# Shaping a minibinder against a Flavobacteriaceae lipocalin-like protein

The target is a lipocalin-like domain-containing protein from Flavobacteriaceae.

Target sequence: MKKKLILVLFIVFACKNEIPEKNLTFLNGYWEIDQVVFADGSSKQYGVNTSVDFIKIENKKGFRKKAQPKLDGTFTASNDTDIIEITDNNGQFLVNFTNNSNSGIVNQRTEVLVTLTENEYTVRNLDGITYYYKRFEPINIQK

Starting binder: NDDDDDDDDDLEELAVMNKLAIRMNFLEYKQKGGDFKALLEFLKNILGEYKIIFKYKDDNGNEKEATFDDLLEIPDPKEAEKIFDRILQ

Structure prediction before any mutation:
Amino acid sequence: MKKKLILVLFIVFACKNEIPEKNLTFLNGYWEIDQVVFADGSSKQYGVNTSVDFIKIENKKGFRKKAQPKLDGTFTASNDTDIIEITDNNGQFLVNFTNNSNSGIVNQRTEVLVTLTENEYTVRNLDGITYYYKRFEPINIQK
Amino acid sequence: NDDDDDDDDDLEELAVMNKLAIRMNFLEYKQKGGDFKALLEFLKNILGEYKIIFKYKDDNGNEKEATFDDLLEIPDPKEAEKIFDRILQ
Repeated sequence: MKKKLILVLFIVFACKNEIPEKNLTFLNGYWEIDQVVFADGSSKQYGVNTSVDFIKIENKKGFRKKAQPKLDGTFTASNDTDIIEITDNNGQFLVNFTNNSNSGIVNQRTEVLVTLTENEYTVRNLDGITYYYKRFEPINIQK
Repeated sequence: NDDDDDDDDDLEELAVMNKLAIRMNFLEYKQKGGDFKALLEFLKNILGEYKIIFKYKDDNGNEKEATFDDLLEIPDPKEAEKIFDRILQ
């Protein structure tokens, strides 16, 4: 009986979007994938990643690019930029991506912003896949 | 001589990309094996214009700092490798 009552409380709590609009600035910066949870409940945990996402957002608009070094010490030129627009749907933020591929096909997708803190964010796509991101902390460099 | 605020953004991008490059080389070392101290010397040489200060937590949770030279001075390469693994998390 107690375990089933706890489940009900979690369901009620999970239905609320509690991300303040002012916190959207936390999306700025470098992020790495931590975990993906698939619709069937299976998951993939990521360890030490060799690429990250850079996000720049201002006034709910911006972009996301992948940042990845090459083995020769140069950086991969970004061929793809995701254009970001964030919309508010009754207190739930939707992250809308537009990508123009080299084939000329415009790809659009939407992810629900589930959690956002200074160090973590989580999104869920329309297929029910949940992506957990963590803040990427750079090393300390002095000239 | 340069007072341009852009220096902070350039340094952050460099710090991100250097960490990713170090991770990539460490993962290759872990897959292919080799001499860990030689890996550290190689990385120090290719990144050599910059003083890099690694931060990590020791077994007690205390914040620690190390340079490439500090890691190279550790007598047991296995100990140095464990610290490096924590740094790159």

All structures and effects on binding here are a model's predictions, not measurements.

## Round 1

The starting binder takes Ala15Gly, Lys30Leu, Ile52Val and Ile53Thr. Ala15 rests on target Pro138, Ile139 and Ile141, Ile52 on Ile139, and Ile53 forms a backbone hydrogen bond with Asn140. Lys30 has no stable partner.

The variant is predicted to be a far weaker binder than this parent. It finds no reliable pose, perhaps because three interface side chains lose hydrophobic surface at once.

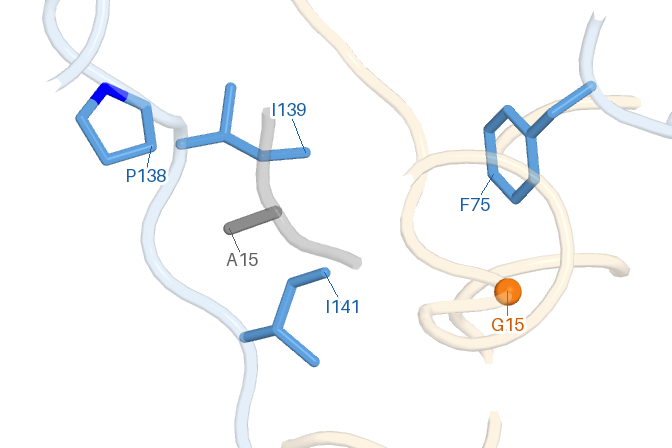
Ala15Gly, overlaid on the parent's pose, near Pro138, Ile139 and Ile141, with the old side chain gray, the new orange and target residues blue. In every panel, a dashed line is a polar contact in that particular model; a bond that most other predictions lack is treated as absent in the text.

## Round 2

Glu12Arg, Leu14Phe, Met17Lys and Arg23Leu all fall in the first helix. The first three original residues touch target Tyr30, Ile141 and Phe75, respectively. Arg23 forms a salt bridge with target Glu32, contacts Val48 and hydrogen-bonds to the Asn49 backbone.

Predicted binding suffers badly, and the placement becomes uncertain. Leucine can make neither of arginine's polar interactions, a plausible cost among the four changes.

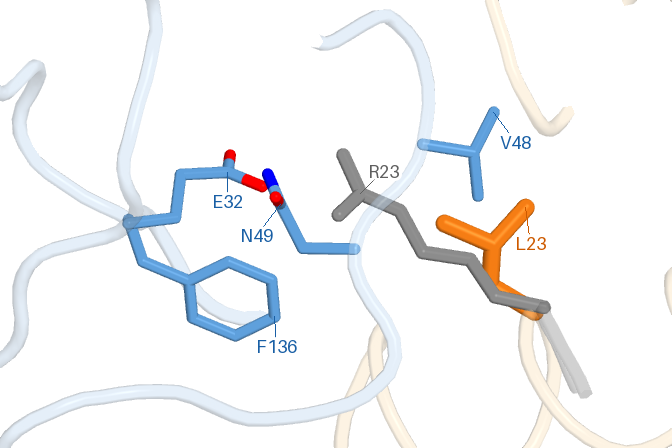
Arg23Leu beside target Glu32, Val48, Asn49 and Phe136.

## Round 3

Ala21Leu enlarges a helix residue that only grazes target Pro69. Tyr50Leu changes a loop residue lying against target Ile141 and Lys143.

The prediction is stronger binding, so this becomes the parent. Leu21 brushes target Pro69 and Lys70, while Leu50 keeps only Ile141. On the binder's strand, Ile53 gains target Gln142 and Lys55 gains Asn140. A snugger strand may explain the gain, but neither substitution is tested alone.

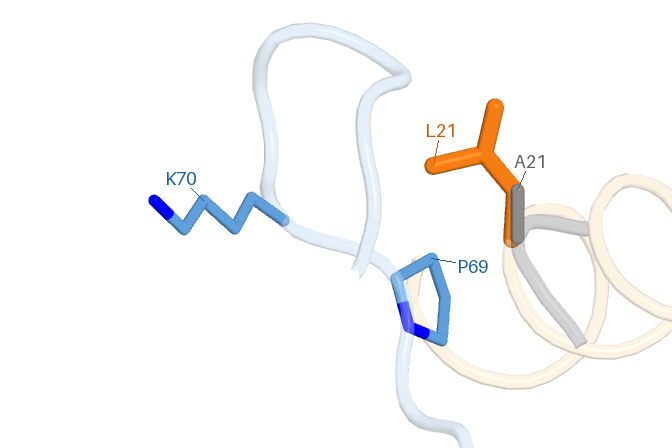
Ala21Leu near target Pro69 and Lys70.

## Round 4

Next come Val16Ala, Leu47Phe and Ile53Thr. Val16 sits against target Tyr30, Phe136 and Pro138, and Ile53 against Gln142. Leu47, in a loop, makes no lasting contact.

With these, the target is expected to be bound much less well, and the parent stays. Ala16 loses Pro138, Thr53 loses Gln142, and Phe47 finds no partner. Binder Lys51 also drops its backbone bond to target Gln142, suggesting that helix and strand loosen together.

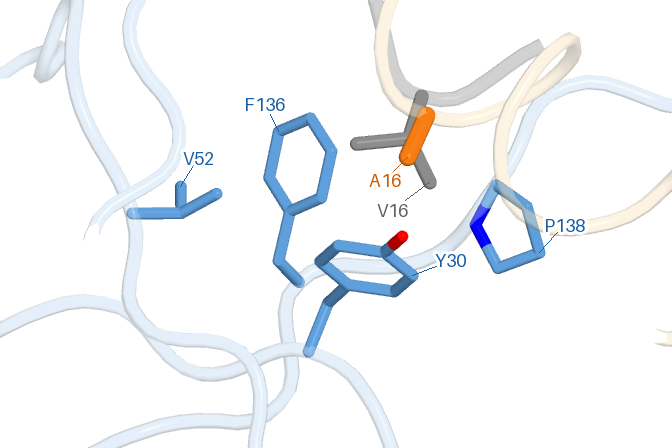
Val16Ala among target Tyr30, Val52, Phe136 and Pro138.

## Round 5

Val16Ala and Ile53Thr return, now with Ala15Gly. Ala15 contacts target Ile139 and Ile141, Val16 meets Tyr30, Phe136 and Pro138, and Ile53 bonds to Asn140 and touches Gln142.

The computed effect on binding is strongly negative. No dependable pose emerges, so there are no new contacts to explain the loss.

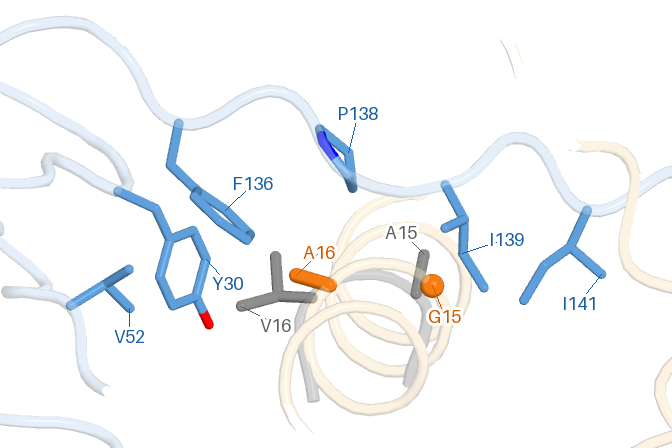
Val16Ala and Ala15Gly, overlaid on the parent's pose, near target Tyr30, Phe136, Pro138 and Ile139.

## Round 6

Lys19Leu is paired with Leu88Ile. Lys19 lies along target Phe136, Pro138 and Ile139 and hydrogen-bonds to the Glu137 backbone. Leu88, in the last helix, skims target Val48.

This variant is modelled as a much poorer binder and is dropped. Ile88 settles onto Val48, but Leu19 loses Pro138 and the hydrogen bond. Lysine probably suits this spot because it offers both a hydrocarbon stem and a donor tip.

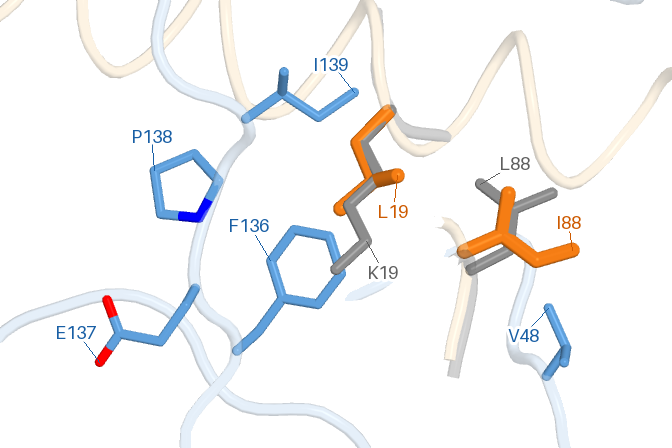
Lys19Leu and Leu88Ile with target Val48, Phe136, Glu137 and Ile139.

## Round 7

Ala15Gly and Val16Ala now come with Asn18Ala. Ala15 and Val16 face target Ile139 and Ile141, and Tyr30, Phe136 and Pro138, respectively. Asn18 hardly reaches Ile139.

Predicted binding improves, and all three carry forward. Gly15 makes a backbone hydrogen bond with target Ile139, Ala16 retains Tyr30 and Pro138, and Ala18 brushes Phe75 and Ile139. Binder Glu12, Leu20 and Arg23 each gain a partner, as though smaller side chains let the helix settle closer. Round 5 shares two of these substitutions, so context matters: adding Ala18, keeping Ile53, or both make the difference.

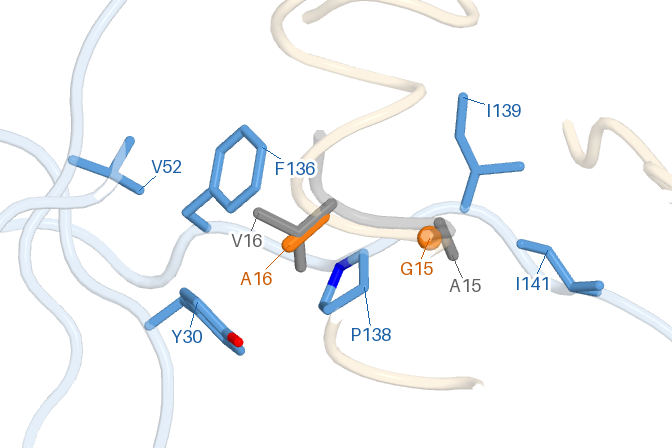
Val16Ala and Ala15Gly facing target Tyr30, Phe136, Pro138 and Ile139.

## Round 8

Lys51Ile, Ile53Tyr and Phe54Leu alter the binder's strand. Lys51 and Ile53 pair backbone to backbone with target Gln142 and Asn140. Lys51 also hydrogen-bonds to the Lys143 backbone, and Phe54 covers Ile139.

The model calls for reduced binding, so the parent stands. The pairing survives and Tyr53 adds a hydrogen bond to Gln142, but Ile51 loses the Lys143 bond. That loss, or Leu54's smaller surface against Ile139, may outweigh the gain.

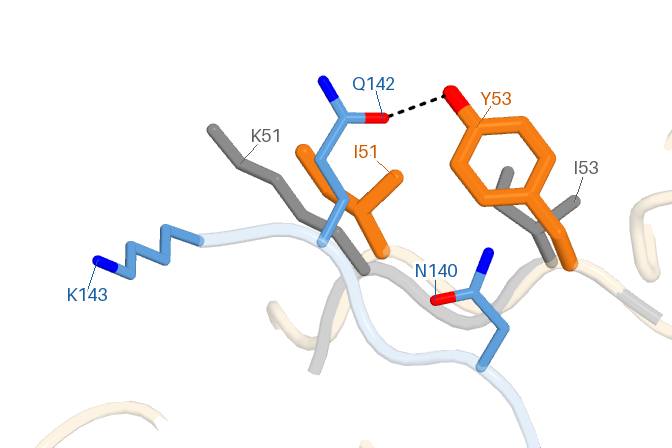
Lys51Ile and Ile53Tyr along target Asn140, Gln142 and Lys143.

## Round 9

This round combines Asp10Glu, Leu47Phe and Ile53Thr. Only Ile53 steadily engages the target, at Asn140 and Gln142.

The target should be bound about as well as before, by prediction, and the parent is kept. Thr53 gives up Gln142 but holds the backbone bond to Asn140, and the other two stay disengaged. Threonine, branched like isoleucine, suits a strand, and on this parent the lost contact seems dispensable.

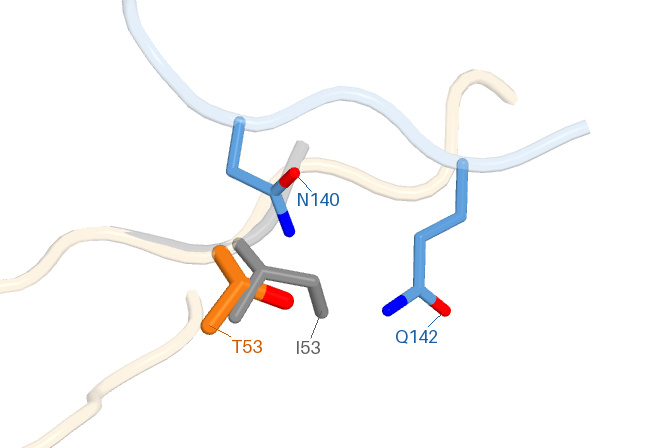
Ile53Thr beside target Asn140 and Gln142.

## Round 10

The substitutions are Gly15Leu, Lys19Trp and Leu20Val. Gly15 and Lys19 bond to the target backbone at Ile139 and Glu137. Leu20 nestles among target Thr50, Ser51, Val52, Ala67, Pro69 and Phe136.

The predicted effect is sharply negative, with no trustworthy pose. Added bulk at 15 and 19 could push the helix away, while valine probably underfills leucine's pocket.

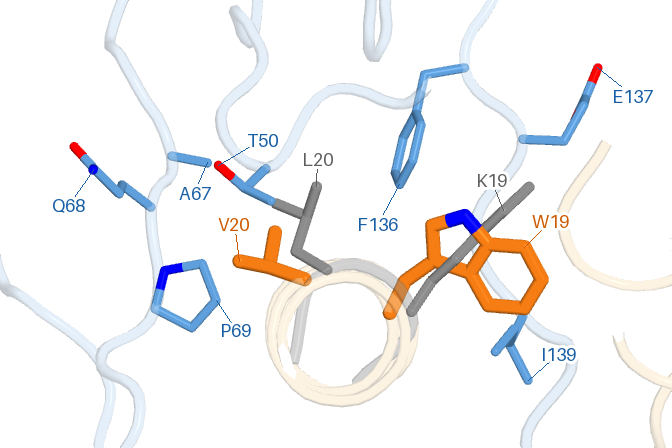
Leu20Val and Lys19Trp, overlaid on the parent's pose, near target Thr50, Pro69, Phe136 and Glu137.

## Round 11

Gly15Ser and Leu20Pro revisit the residue bonded to target Ile139 and the one filling the pocket between Val52, Pro69 and Phe136.

The pair makes a far weaker predicted binder, which the model cannot place reliably. Proline is the likelier cause, since it lacks the amide hydrogen a helix needs, though serine may contribute.

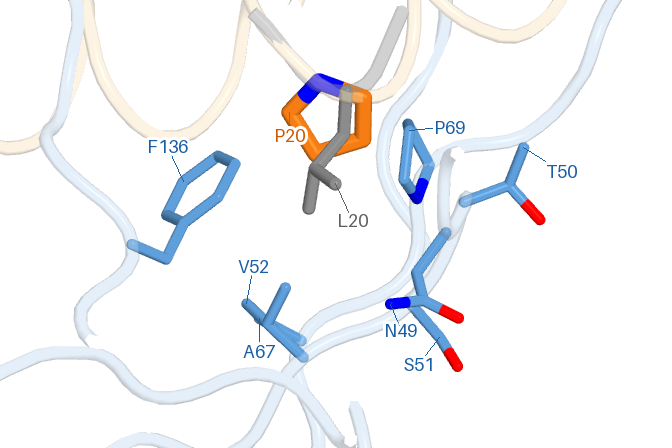
Leu20Pro, overlaid on the parent's pose, among target Thr50, Val52, Pro69 and Phe136.

## Round 12

Gly15Met, Ala18Tyr, Leu20Met and Leu27Val run along the first helix. Gly15 bonds to target Ile139, Ala18 grazes Phe75 and Ile139, Leu20 occupies its pocket, and Leu27 touches Val48.

Computed binding falls steeply, and no pose is convincing. Large side chains at both 15 and 18 may leave the helix too little room.

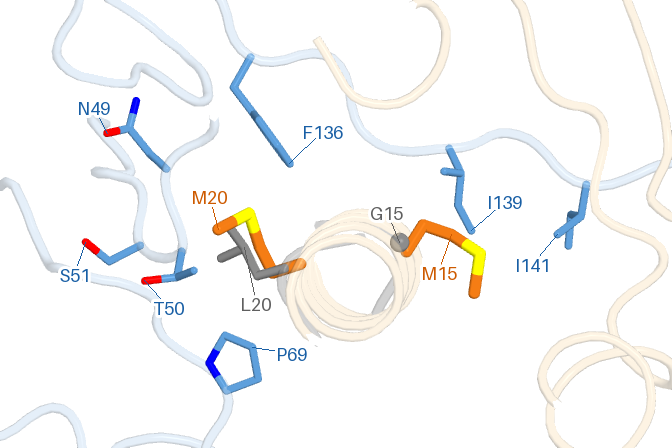
Leu20Met and Gly15Met near target Thr50, Pro69, Phe136 and Ile139.

## Round 13

Here the parent takes Glu12Asp, Met17Leu, Lys19Leu and Lys30Leu. Glu12 touches target Tyr30 and Pro138, Met17 spans Ala67, Gln68, Pro69 and Phe75, and Lys19 bonds to Glu137. Lys30 has no steady partner.

The forecast is much weaker binding, without a settled pose. As in round 6, Leu19 cannot supply lysine's hydrogen bond, and the shorter side chains at 12 and 17 may compound that.

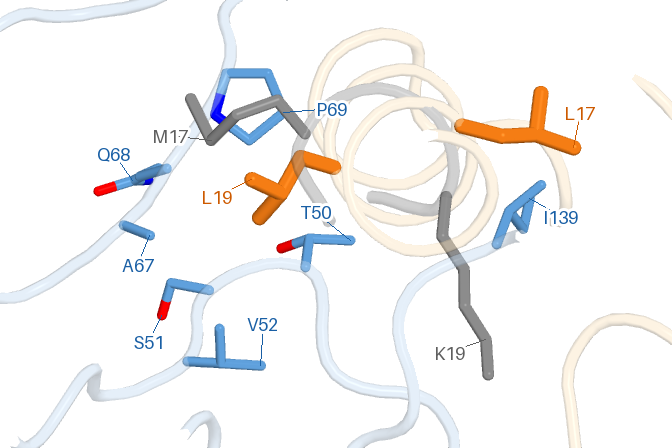
Lys19Leu and Met17Leu, overlaid on the parent's pose, near target Ala67, Gln68, Pro69 and Ile139.

## Round 14

Ile22Phe, Leu50Tyr, Ile52Leu and Ile53Thr are made on the round 7 parent. Helix residue Ile22 just reaches target Ile139, Leu50 contacts Ile141, Ile52 contacts Ile139, and Ile53 meets Asn140 and Gln142.

The target is now expected to be bound more tightly, and this becomes the parent. Phe22 rests properly on Ile139, Leu52 spans both target isoleucines, and the restored Tyr50 regains Lys143. Thr53 keeps its backbone bond. Fuller burial of the two isoleucines is the likely benefit, though the credit cannot be divided.

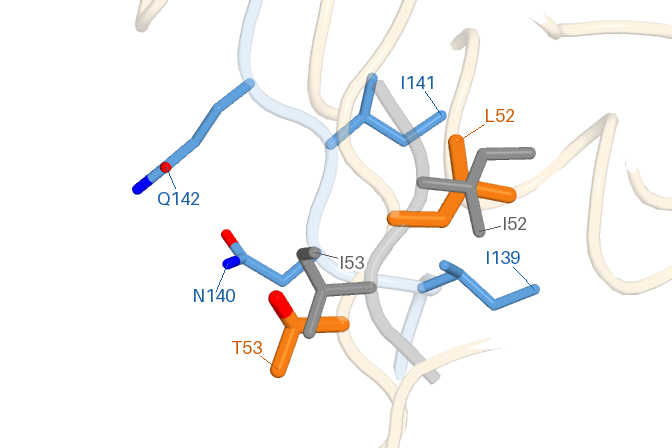
Ile52Leu and Ile53Thr along target Ile139, Asn140, Ile141 and Gln142.

## Round 15

Glu13Leu replaces a residue in glancing contact with target Tyr30 and Phe75. Gly15Met replaces the glycine bonded to Ile139.

The modelled effect is negative, and the parent remains. Leu13 meets Tyr30 and Met15 touches Ile139 and Ile141, but the backbone bond disappears. Binder Leu14 and Leu52 both lose Ile141. Methionine can evidently fit, but seemingly by displacing more useful interactions.

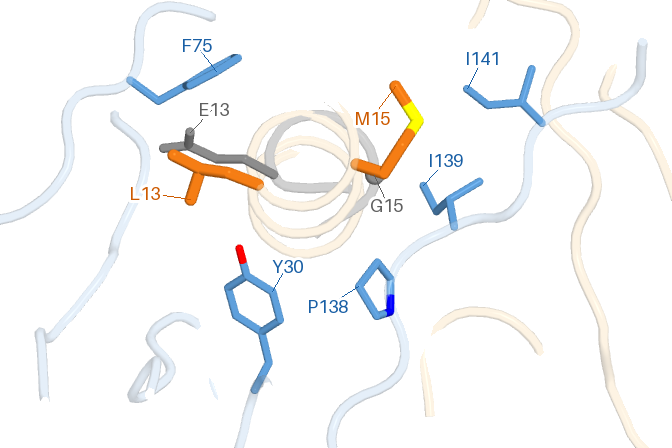
Gly15Met and Glu13Leu near target Tyr30, Phe75, Ile139 and Ile141.

## Round 16

Leu20Met joins Tyr50His and Phe54Leu. Leu20 fills the pocket around target Val52, Pro69 and Phe136, Tyr50 lies on Ile141 and Lys143, and Phe54 on Ile139.

The variant is a weaker predicted binder and is set aside. All three keep their partners and Met20 adds target Ala67, although binder Leu52 loses Ile141. The contacts explain little, but Phe54Leu also features in the decline of round 8.

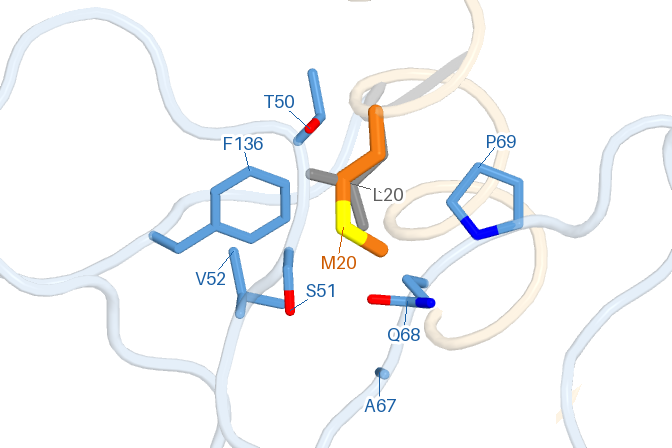
Leu20Met among target Thr50, Val52, Ala67, Pro69 and Phe136.

## Round 17

Met17Gln, Lys19Arg, Leu20Lys and Leu21Met change the middle of the helix. Met17 covers target Ala67 to Pro69 and Phe75, Lys19 bonds to Glu137, Leu20 sits in its pocket, and Leu21 skims Pro69.

Predicted binding suffers heavily, so none is kept. Arg19 preserves the Glu137 bond and Met21 reaches target Leu71. Gln17 and Lys20 bond to the target backbone at Gln68 and Thr50, but position 17 loses Ala67 and Phe75, and position 20 all its packing. Hydrogen bonds appear to be poor compensation for that lost burial.

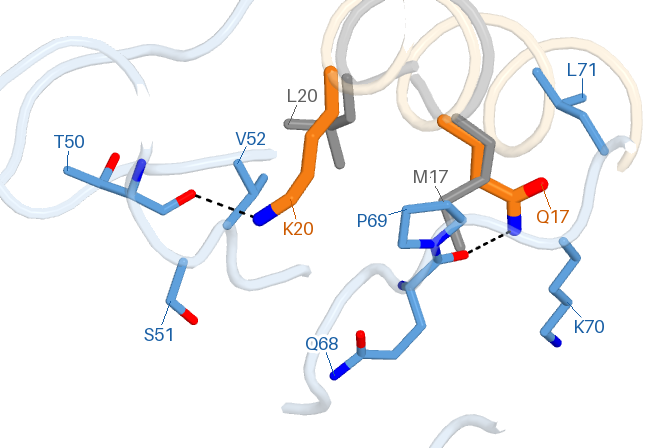
Leu20Lys and Met17Gln near target Thr50, Val52, Gln68 and Pro69.

## Round 18

The parent takes Gly15Ala, Phe22Leu, Lys51Arg and Leu52Phe. Gly15, Phe22 and Leu52 converge on target Ile139, Leu52 also touches Ile141, and Lys51 pairs with Gln142.

The prediction is greatly reduced binding. Ala15 touches Ile141 but loses the Ile139 bond, and Leu22 hardly reaches Ile139. Arg51 keeps only its backbone pairing, while Phe52 retains both isoleucines. Binder Glu12 and Ala16 lose target Pro138, suggesting that the helix shifts.

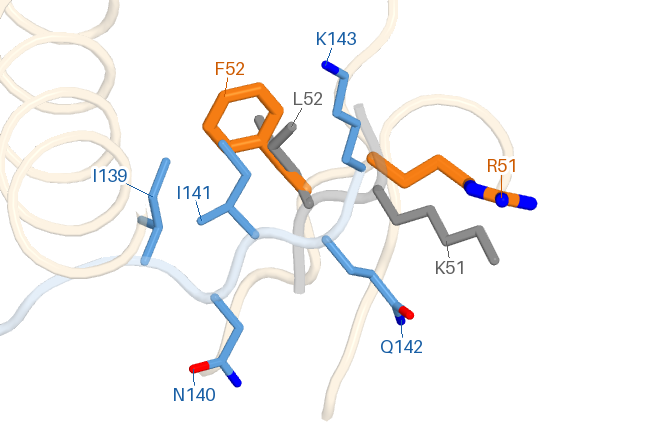
Leu52Phe and Lys51Arg along target Ile139, Ile141 and Gln142.

## The resulting design

The best design comes from round 14, with a confidently modelled interface and far better predicted binding than the start. It carries Ala15Gly, Val16Ala, Asn18Ala, Ala21Leu, Ile22Phe, Ile52Leu and Ile53Thr.

Final binder: NDDDDDDDDDLEELGAMAKLLFRMNFLEYKQKGGDFKALLEFLKNILGEYKLTFKYKDDNGNEKEATFDDLLEIPDPKEAEKIFDRILQ

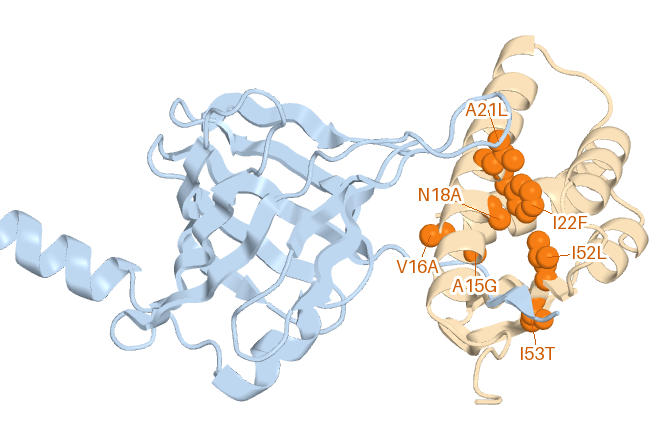
The final complex, with the target pale blue, the binder pale orange and side chains that differ from the start as orange spheres.

## What this target wants

The predictions favor a helix and a strand that together enclose target Ile139 and Ile141. Binder Leu14, Phe22, Tyr50, Leu52 and Phe54 supply the hydrophobic cover. Positions 51 and 53 pair with the backbone of target Gln142 and Asn140, with lysine preferred at 51 and either isoleucine or threonine workable at 53.

On the helix, they favor small residues at 15, 16 and 18 as a set, with Gly15 bonding to target Ile139. Leu20 fills the pocket around target Val52, Pro69 and Phe136, and Met17 covers Ala67 to Pro69 and Phe75. Two long, basic side chains add polar anchors: Lys19 to the target's Glu137 backbone, and Arg23 to Glu32 and the Asn49 backbone.

The changes to avoid appear to be bulk at 15, charge or proline at 20, hydrophobic replacements at 19 or 23, and smaller side chains at 22 or 54. Every substitution here is tested in company, so these are inferred preferences that can shift with the neighbouring residues.